# Fitting a nanobody to an acidic site on a sulfurtransferase

How do you grip a surface crowded with carboxylates, which repel other acids and are costly to pull out of water? That is the problem at this mostly helical site on a sulfurtransferase from Pseudomonadota.

Target sequence: MERYMTRQFNIDGKVIETNEQGFLCNLDDWSEAFAEALAKEEGIKLFVDHWELIGYFREYYEEHQKCPTMHTMVVTLGKGKGDQFHDQKAYEQHIYSLFHTDPVHELCKLAGLPMPPPDT

Starting nanobody: QVQLQESGGGLVAAGGSLRLSCAASGNIFIFRAMGWYRQAPGKERELVASIDNGGNTNYADSVKGRFTISRDNAKNTVYLAMASLKPEDTAVYYCAAALSKRLLLRAGPNSRLAYWGQGTQVTVSS

Here is the predicted structure of the unmutated complex.
């Protein structure tokens, strides 16, 4: 009955369920292979910069029990990027270029975390 | 990009000592765990020692009391001091870094959530 509202991914022979948007029904089902499969369906190829952000989101969630905001991500990760990006705004623009839509929403989904509240 | 460079391997007689170094470069400030793995011929890669940025260490039972992991945050370098070496310590030793100890322990050689060095050979002769 409610399975009509879920999506399924076959990851290494195991069926993994998400809601219609791609958020995991069981957060313990996350894997790097799941993130790759979801990204492929969304037309995103995951490069090193994507994986850095995914890893950051997973560790942030472990520590704070919520996804980081765009501002927190840019300030925290931008501190080590001075040789690649002139300022925080340049790094922020780079992050936006990695995704088709809102980076925080997409990263929570790719990192297998709960959907963030609106306006985060 | 994060890069890890091991050094300090070589040939040593049983009962001897070696000190491995792993220098990290790139955007290292976000990594909270570093460690050493080893892989002997025909065996799976195993964790030898790990250290987080709070200085908490863990060791494989086979090396406790003989090996010491430490880090120098100013140099972005982690060390493995190996004493009382045995022939069974013969392996390629790999440096690894990850955002957390949890990620480090769960990372395989192909994981995109951890960085791996190229390895340094340690050979302990009888």
């Amino acid at each position: 009955m409610e399975r009509y509202m879920t999506r399924q991914f076959n990851i290494d022979g195991k069926v993994i369920e998400t809601n219609e948007q791609g958020f995991l029904c069981n957060l313990d089902d996350w894997s790097e292979a799941f993130a790759e499969a979801l990204a492929k369906e969304e037309g995103i190829k995951l490069f090193v910069d994507h994986w850095e952000l995914i890893g950051y989101f997973r560790e942030y969630y472990e520590e704070h029990q919520k996804c980081p905001t765009m501002h927190t991500m840019v300030v925290t990760l931008g501190k080590g990027k001075g040789d690649q990006f002139h300022d925080q705004k340049a790094y922020e623009q780079h992050i936006y270029s990695l995704f088709h839509t809102d980076p925080v929403h997409e990263l929570c989904k790719l990192a297998g975390l709960p959907m963030p509240p609106p306006d985060t | 990009q994060v890069q890890l460079q091991e050094s300090g391997g070589g040939l040593v007689a049983a009962g001897g000592s070696l000190r491995l170094s792993c220098a990290a470069s790139g955007n290292i400030f976000i990594f909270r765990a570093m460690g050493w793995y080893r892989q002997a011929p025909g065996k799976e890669r195993e964790l030898v020692a790990s250290i987080d940025n709070g200085g908490n260490t863990n060791y494989a039972d086979s090396v406790k009391g003989r090996f010491t992991i430490s880090r120098d945050n100013a140099k972005n370098t982690v060390y493995l001091a190996m004493a009382s070496l045995k022939p069974e310590d013969t392996a390629v030793y790999y440096c690894a870094a990850a955002l957390s100890k949890r990620l480090l322990l769960r990372a395989g050689p192909n994981s995109r959530l951890a960085y791996w060095g190229q390895g340094t050979q340690v050979t302990v002769s009888s």

All structures and effects on binding here come from computation, and none was measured in the lab. Numbering is sequential along each chain rather than by an antibody scheme. Each round edits the parent, meaning the best nanobody so far.

## CDR1 and CDR3 against the glutamates

Round 1 is I30→L/S100→Y. In CDR1, I30 rests on target E52, while S100 in CDR3 hydrogen-bonds to target E59. The result is a large predicted loss, with no reliable binding geometry. Tyrosine may be too bulky for serine's spot, though either edit could be responsible.

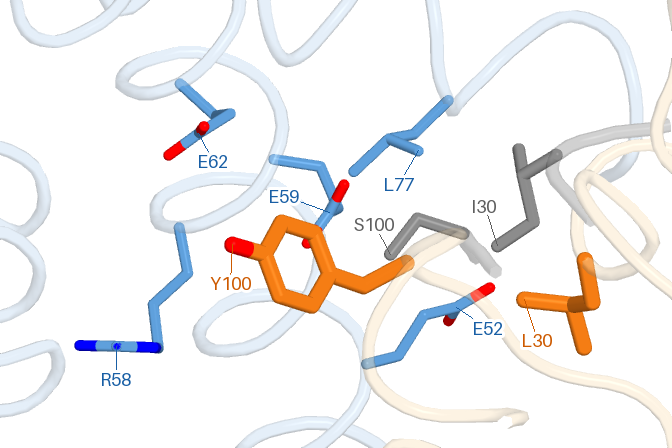
S100→Y/I30→L overlaid on the parent's pose near target E52 and E59, with old side chains gray, new ones orange and target residues blue. Here and below, any dashes link polar atoms that lie close in one sampled model; the discussion ignores those that don't recur across predictions.

Round 2, I30→M/R102→V, replaces the same isoleucine and an arginine that grazes target E59 and E62. This is expected to be a much weaker binder. It cannot be placed with confidence, perhaps partly because a positive charge disappears beside two acids.

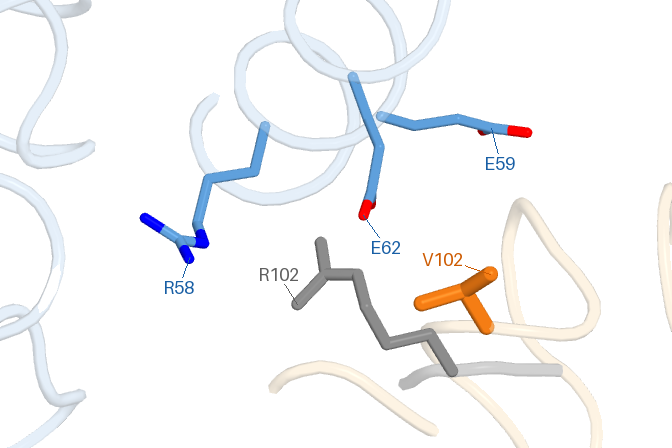
R102→V beside target R58, E59 and E62.

Round 3 tries D52→T/R112→K. The nanobody's D52, in CDR2, has no steady contact, whereas R112 forms a salt bridge with target E36, lies on W51 and hydrogen-bonds to E32 through the backbone. Predicted affinity is about unchanged, and the parent stays. Lysine reproduces these contacts, suggesting that either long cation fits this pose.

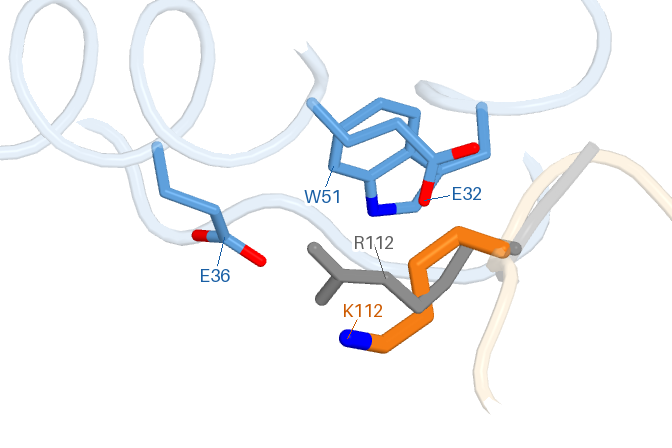
R112→K among target E32, E36 and W51.

In round 4, L113→R/Y115→W changes a leucine lying against target W30 and E32 and a tyrosine that brushes target V48. The pair is expected to hurt badly. No dependable pose emerges, possibly because arginine puts charge where nonpolar packing is needed, or because tryptophan is too large.

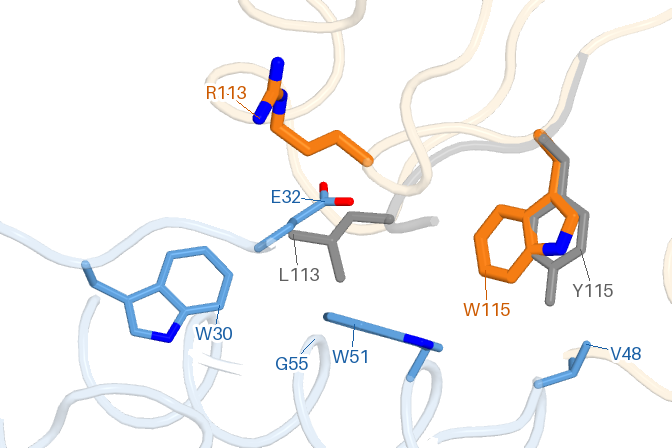
L113→R/Y115→W overlaid on the parent's pose near target W30, E32 and V48.

Round 5 is F29→M/R102→K, where F29 covers target G80 and R102 again only skims the acids. The variant comes out behind in the prediction. Its placement is uncertain, so contacts cannot explain why, but conserving hydrophobicity and charge appears insufficient.

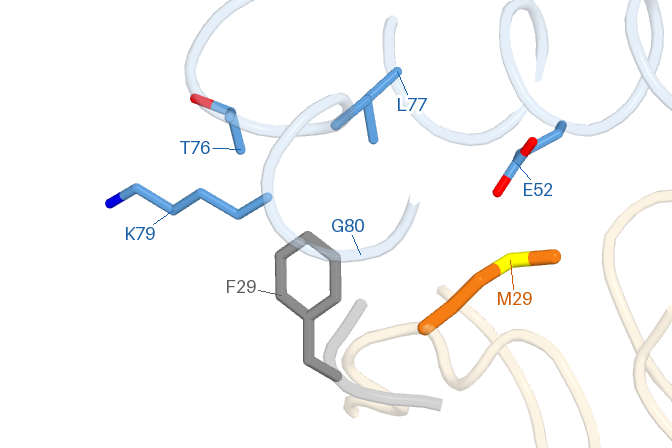
F29→M overlaid on the parent's pose near target L77 and G80.

Round 6, F29→Y/S100→T, revisits the ring on target G80 and the hydroxyl bonded to target E59. The prediction is essentially level, so neither edit is kept. Y29 leans on target K81 and T100 retains the hydrogen bond, so preserving ring and hydroxyl probably makes the swap tolerable.

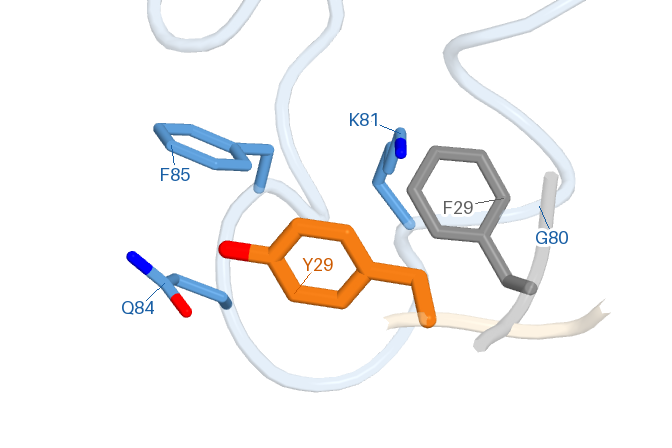
F29→Y near target G80 and K81, with the parent overlaid on the new pose.

Round 7 brings S100→D/S111→E, replacing serines that hydrogen-bond to target E59 and E32, respectively. It is expected to reduce affinity sharply. No convincing complex forms in the model, most likely because each new carboxylate would face a target glutamate.

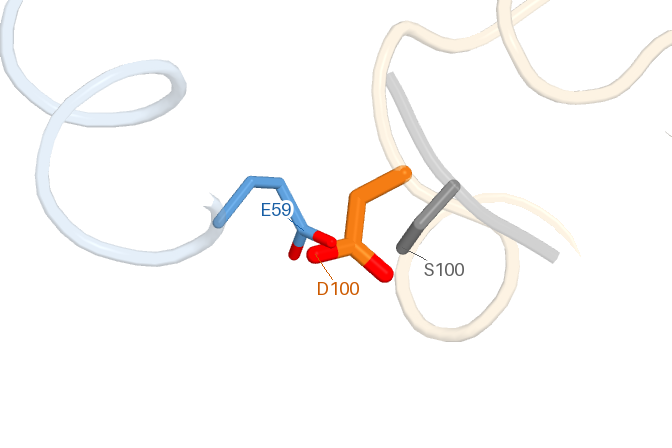
S100→D overlaid on the parent's pose beside target E59.

## CDR3 around target W51

Round 8, still working from the starting sequence, is L99→F/R112→H. L99 sits on target G55 and Y56, and R112 spans target E32, E36 and W51. The predicted gain is large, and this becomes the parent.

The pose shifts, placing F99 against target V48, W51 and E52. H112 gives up the salt bridge to target E36 but adds a hydrogen bond to E32. Elsewhere, R102 pairs with target E63 and L113 reaches target W51. A phenyl ring plausibly suits the nonpolar valine and tryptophan, although the two edits cannot be credited separately.

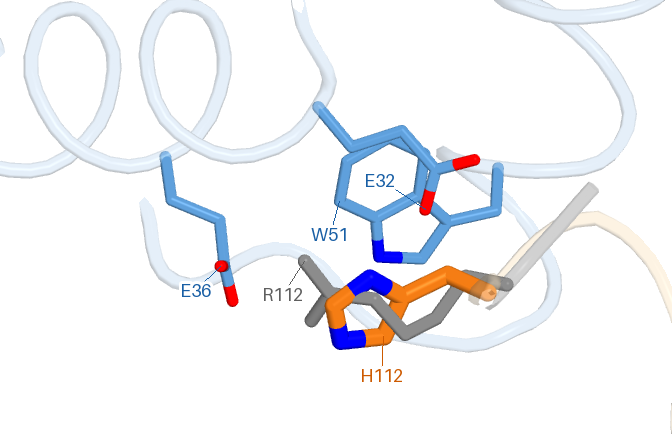
R112→H beside target E32, E36 and W51.

Round 9 combines N53→D/H112→K/L113→M. N53 makes no lasting contact, H112 has the contacts just described, and L113 touches target E32 and W51. This is expected to be a much stronger binder, and all three edits carry forward.

In another shifted pose, M113 stretches across target W30, E32, W51 and I54. K112 keeps the backbone bond to target E32 and the contact with W51, while D53 stays unengaged. CDR1 gains packing on target V48, D49 and Q84, although S100 and R102 lose their bonds to target E59 and E63. Flexible methionine may follow the nonpolar surface better, but the gain belongs to the whole set.

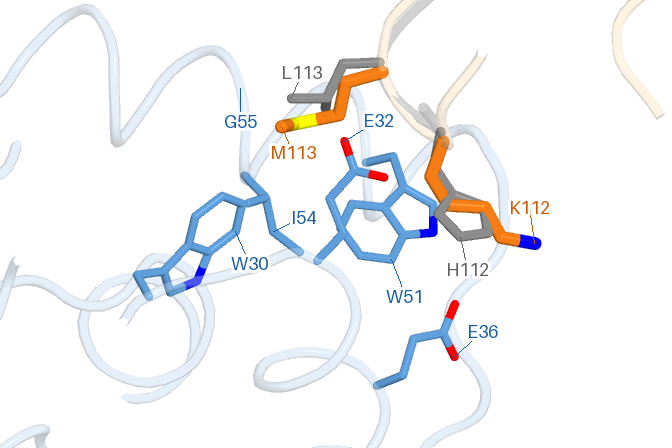
L113→M/H112→K near target W30, E32, W51 and I54.

## CDR1 and the neighboring CDR3 side chains

Round 10 is N27→K/Y115→W. N27 lies against target Q84 with a backbone hydrogen bond, and Y115 just reaches target V48. The variant comes out far behind in the prediction. K27 forms a salt bridge with target D49 and W115 rests on target V48, but the nanobody's V2, I28 and M113 each lose packing. The new charge pair apparently cannot repay that disruption.

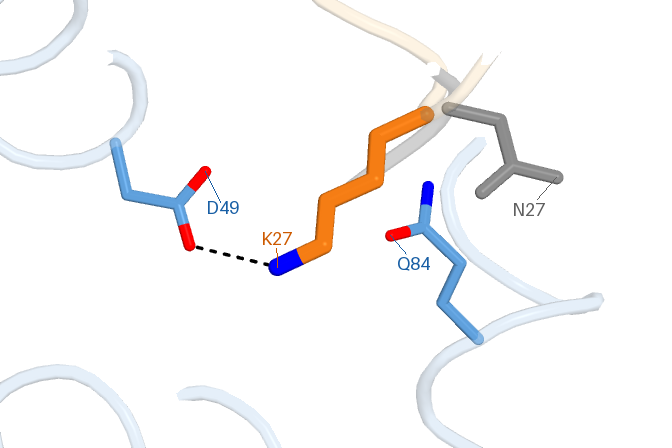
N27→K with target D49 and Q84.

Round 11 makes I30→L/F99→M. I30 now contacts target G80 and K81, with a backbone bond to E52, and F99 occupies the target's V48/W51 patch. A large predicted loss follows. The nanobody moves, L30 merely rests on target E52, and M99 lands on target G55, Y56 and E59. That is roughly where leucine sat, suggesting that aliphatic side chains at 99 fail to hold the patch.

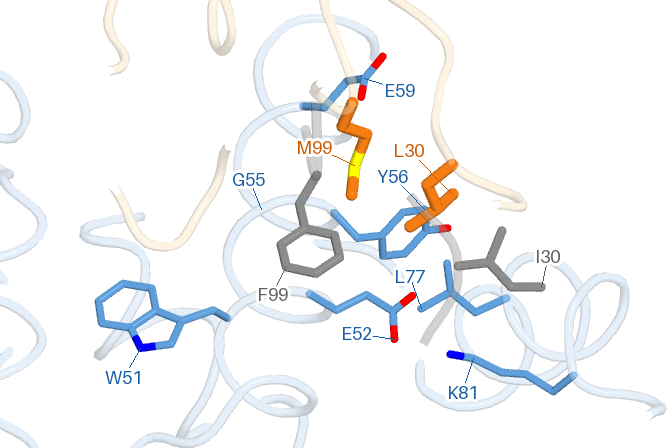
F99→M/I30→L near target E52, G55, Y56 and E59.

In round 12, R32→K/S111→N alters the nanobody's salt bridge to target E59 and its hydrogen bond to target E32. This is expected to reduce affinity greatly. No trustworthy pose remains, perhaps because these polar contacts depend on exact reach and shape.

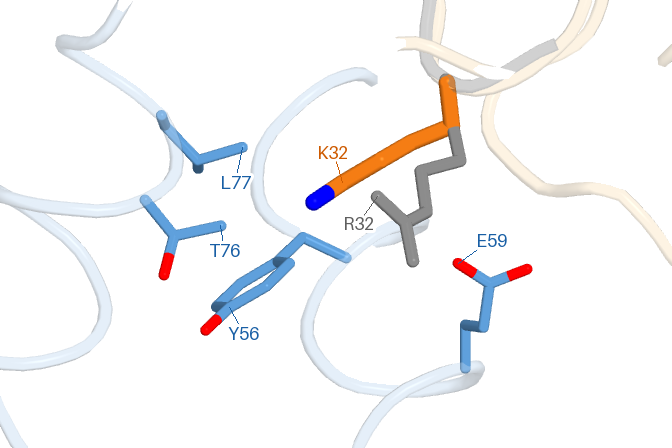
R32→K overlaid on the parent's pose near target Y56 and E59.

Round 13 is I28→Q/S111→T/Y115→R. I28 touches target D49, S111 bonds to target E32, and Y115 skims target V48. Together the edits are expected to hurt considerably. T111 keeps its bond, Q28 gains a backbone bond to target Q84, and R115 remains peripheral. However, the pose shifts and I30 loses its hold on target E52 and K81, which may outweigh the new polar contacts.

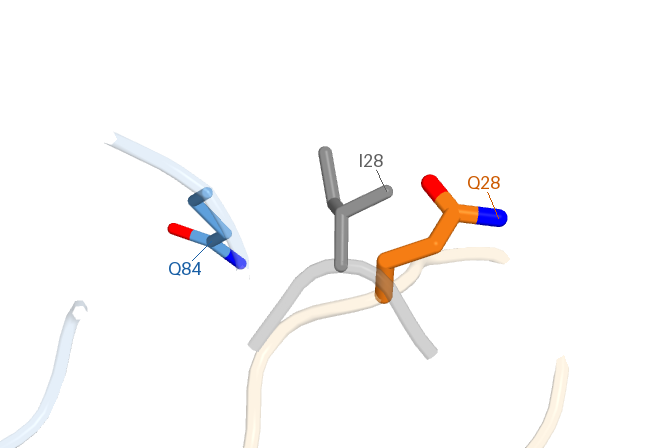
I28→Q beside target Q84, with the parent overlaid on the new pose.

Round 14, I30→G/F99→Y/K112→R, changes the isoleucine on target G80 and K81 and two residues touching target W51. The design is expected to be a far weaker binder. In the altered pose, G30 hardly reaches the target and Y99 moves to target Y56, T76 and L77, though R112 bridges to target E36. Losing isoleucine's bulk probably loosens CDR1, and the added hydroxyl may not fit phenylalanine's site.

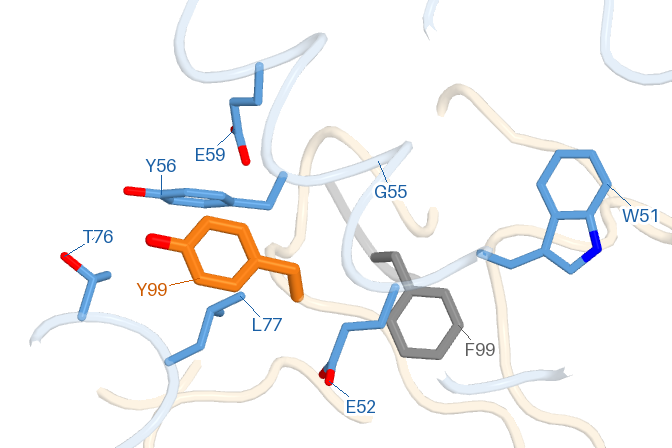
F99→Y among target W51, Y56, T76 and L77.

Round 15 tries N27→Y/R32→G, replacing the partners of target Q84 and E59. It comes out behind in the prediction. Y27 settles on target V48 and hydrogen-bonds to E52, but G32 holds nothing, and the shifted pose pulls F29 off target V48 and E52. The missing salt bridge is a likely contributor.

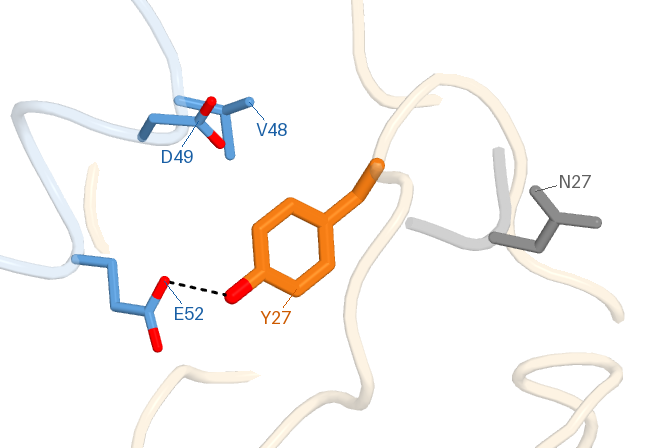
N27→Y near target V48, D49 and E52, with the parent overlaid on the new pose.

Round 16 is I30→Y/F99→Y/S111→E, at the contacts with target G80/K81, V48/W51 and E32, respectively. The predicted loss is large, and the model finds no secure placement. Repulsion between E111 and target E32 is plausible, as in round 7, though either tyrosine could also interfere.

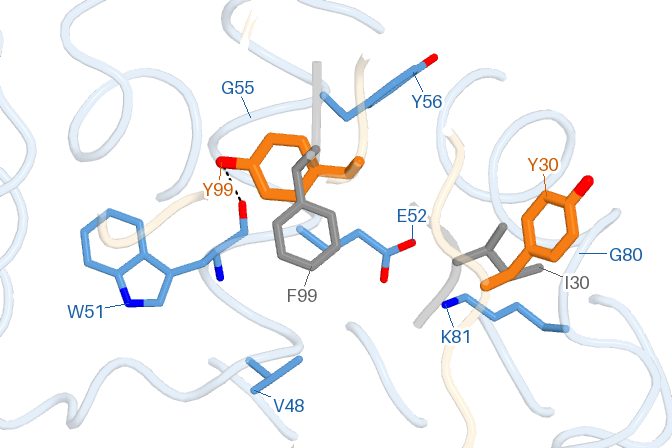
F99→Y/I30→Y near target V48, W51, G80 and K81.

## CDR3 beside target G55 and E59

Round 17 applies S100→I/G108→N to the parent from round 9. Here S100 touches target E59 without hydrogen-bonding to it, and G108 has no regular partner. The pair is expected to enhance affinity, and both edits are kept.

I100 covers target G55 as well as E59, while N108 makes no steady contact. I28 leaves target D49 and gains backbone bonds to K81 and Q84, and N27 and M113 lose packing on target Q84 and W30, respectively. With serine's hydrogen bond already gone, isoleucine probably fills the space over glycine at little cost, although a contribution from N108 cannot be excluded.

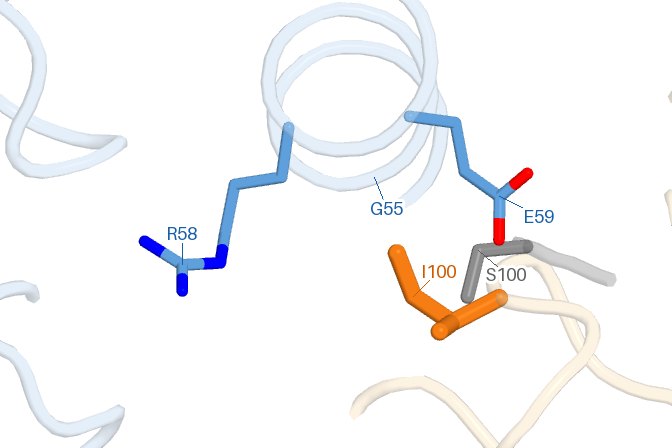
S100→I beside target G55, R58 and E59.

## The whole interface

The best design carries N53→D/L99→F/S100→I/G108→N/R112→K/L113→M and is expected to be a much stronger binder than the start.

Its sequence: QVQLQESGGGLVAAGGSLRLSCAASGNIFIFRAMGWYRQAPGKERELVASIDDGGNTNYADSVKGRFTISRDNAKNTVYLAMASLKPEDTAVYYCAAAFIKRLLLRANPNSKMAYWGQGTQVTVSS

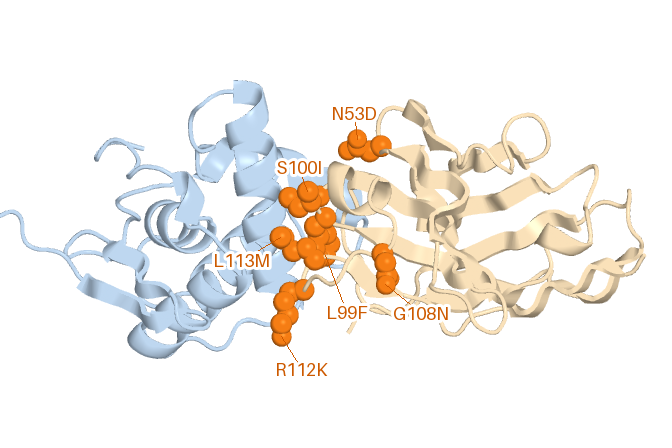
The final complex, with the target pale blue, the nanobody pale orange and side chains that differ from the start as orange spheres.

The predictions favor nonpolar CDR3 packing along the target's V48 to G55 stretch: phenylalanine at nanobody position 99, isoleucine at 100 and methionine at 113. In CDR1, they favor keeping I28, F29 and I30, which combine packing with backbone hydrogen bonds. Around that core, they favor cations and a small hydroxyl facing the acids: R32 at target E59 and E63, R102 at target E62, K112 at target E36, and S111 at target E32.

Because the edits came in groups, the warnings for single positions are inferences. The predictions disfavor acids at nanobody positions 100 and 111, arginine at 113, tryptophan at 115, and replacing I30, R32 or F99. They also disfavor gaining a salt bridge at the expense of existing packing, even on so acidic a surface.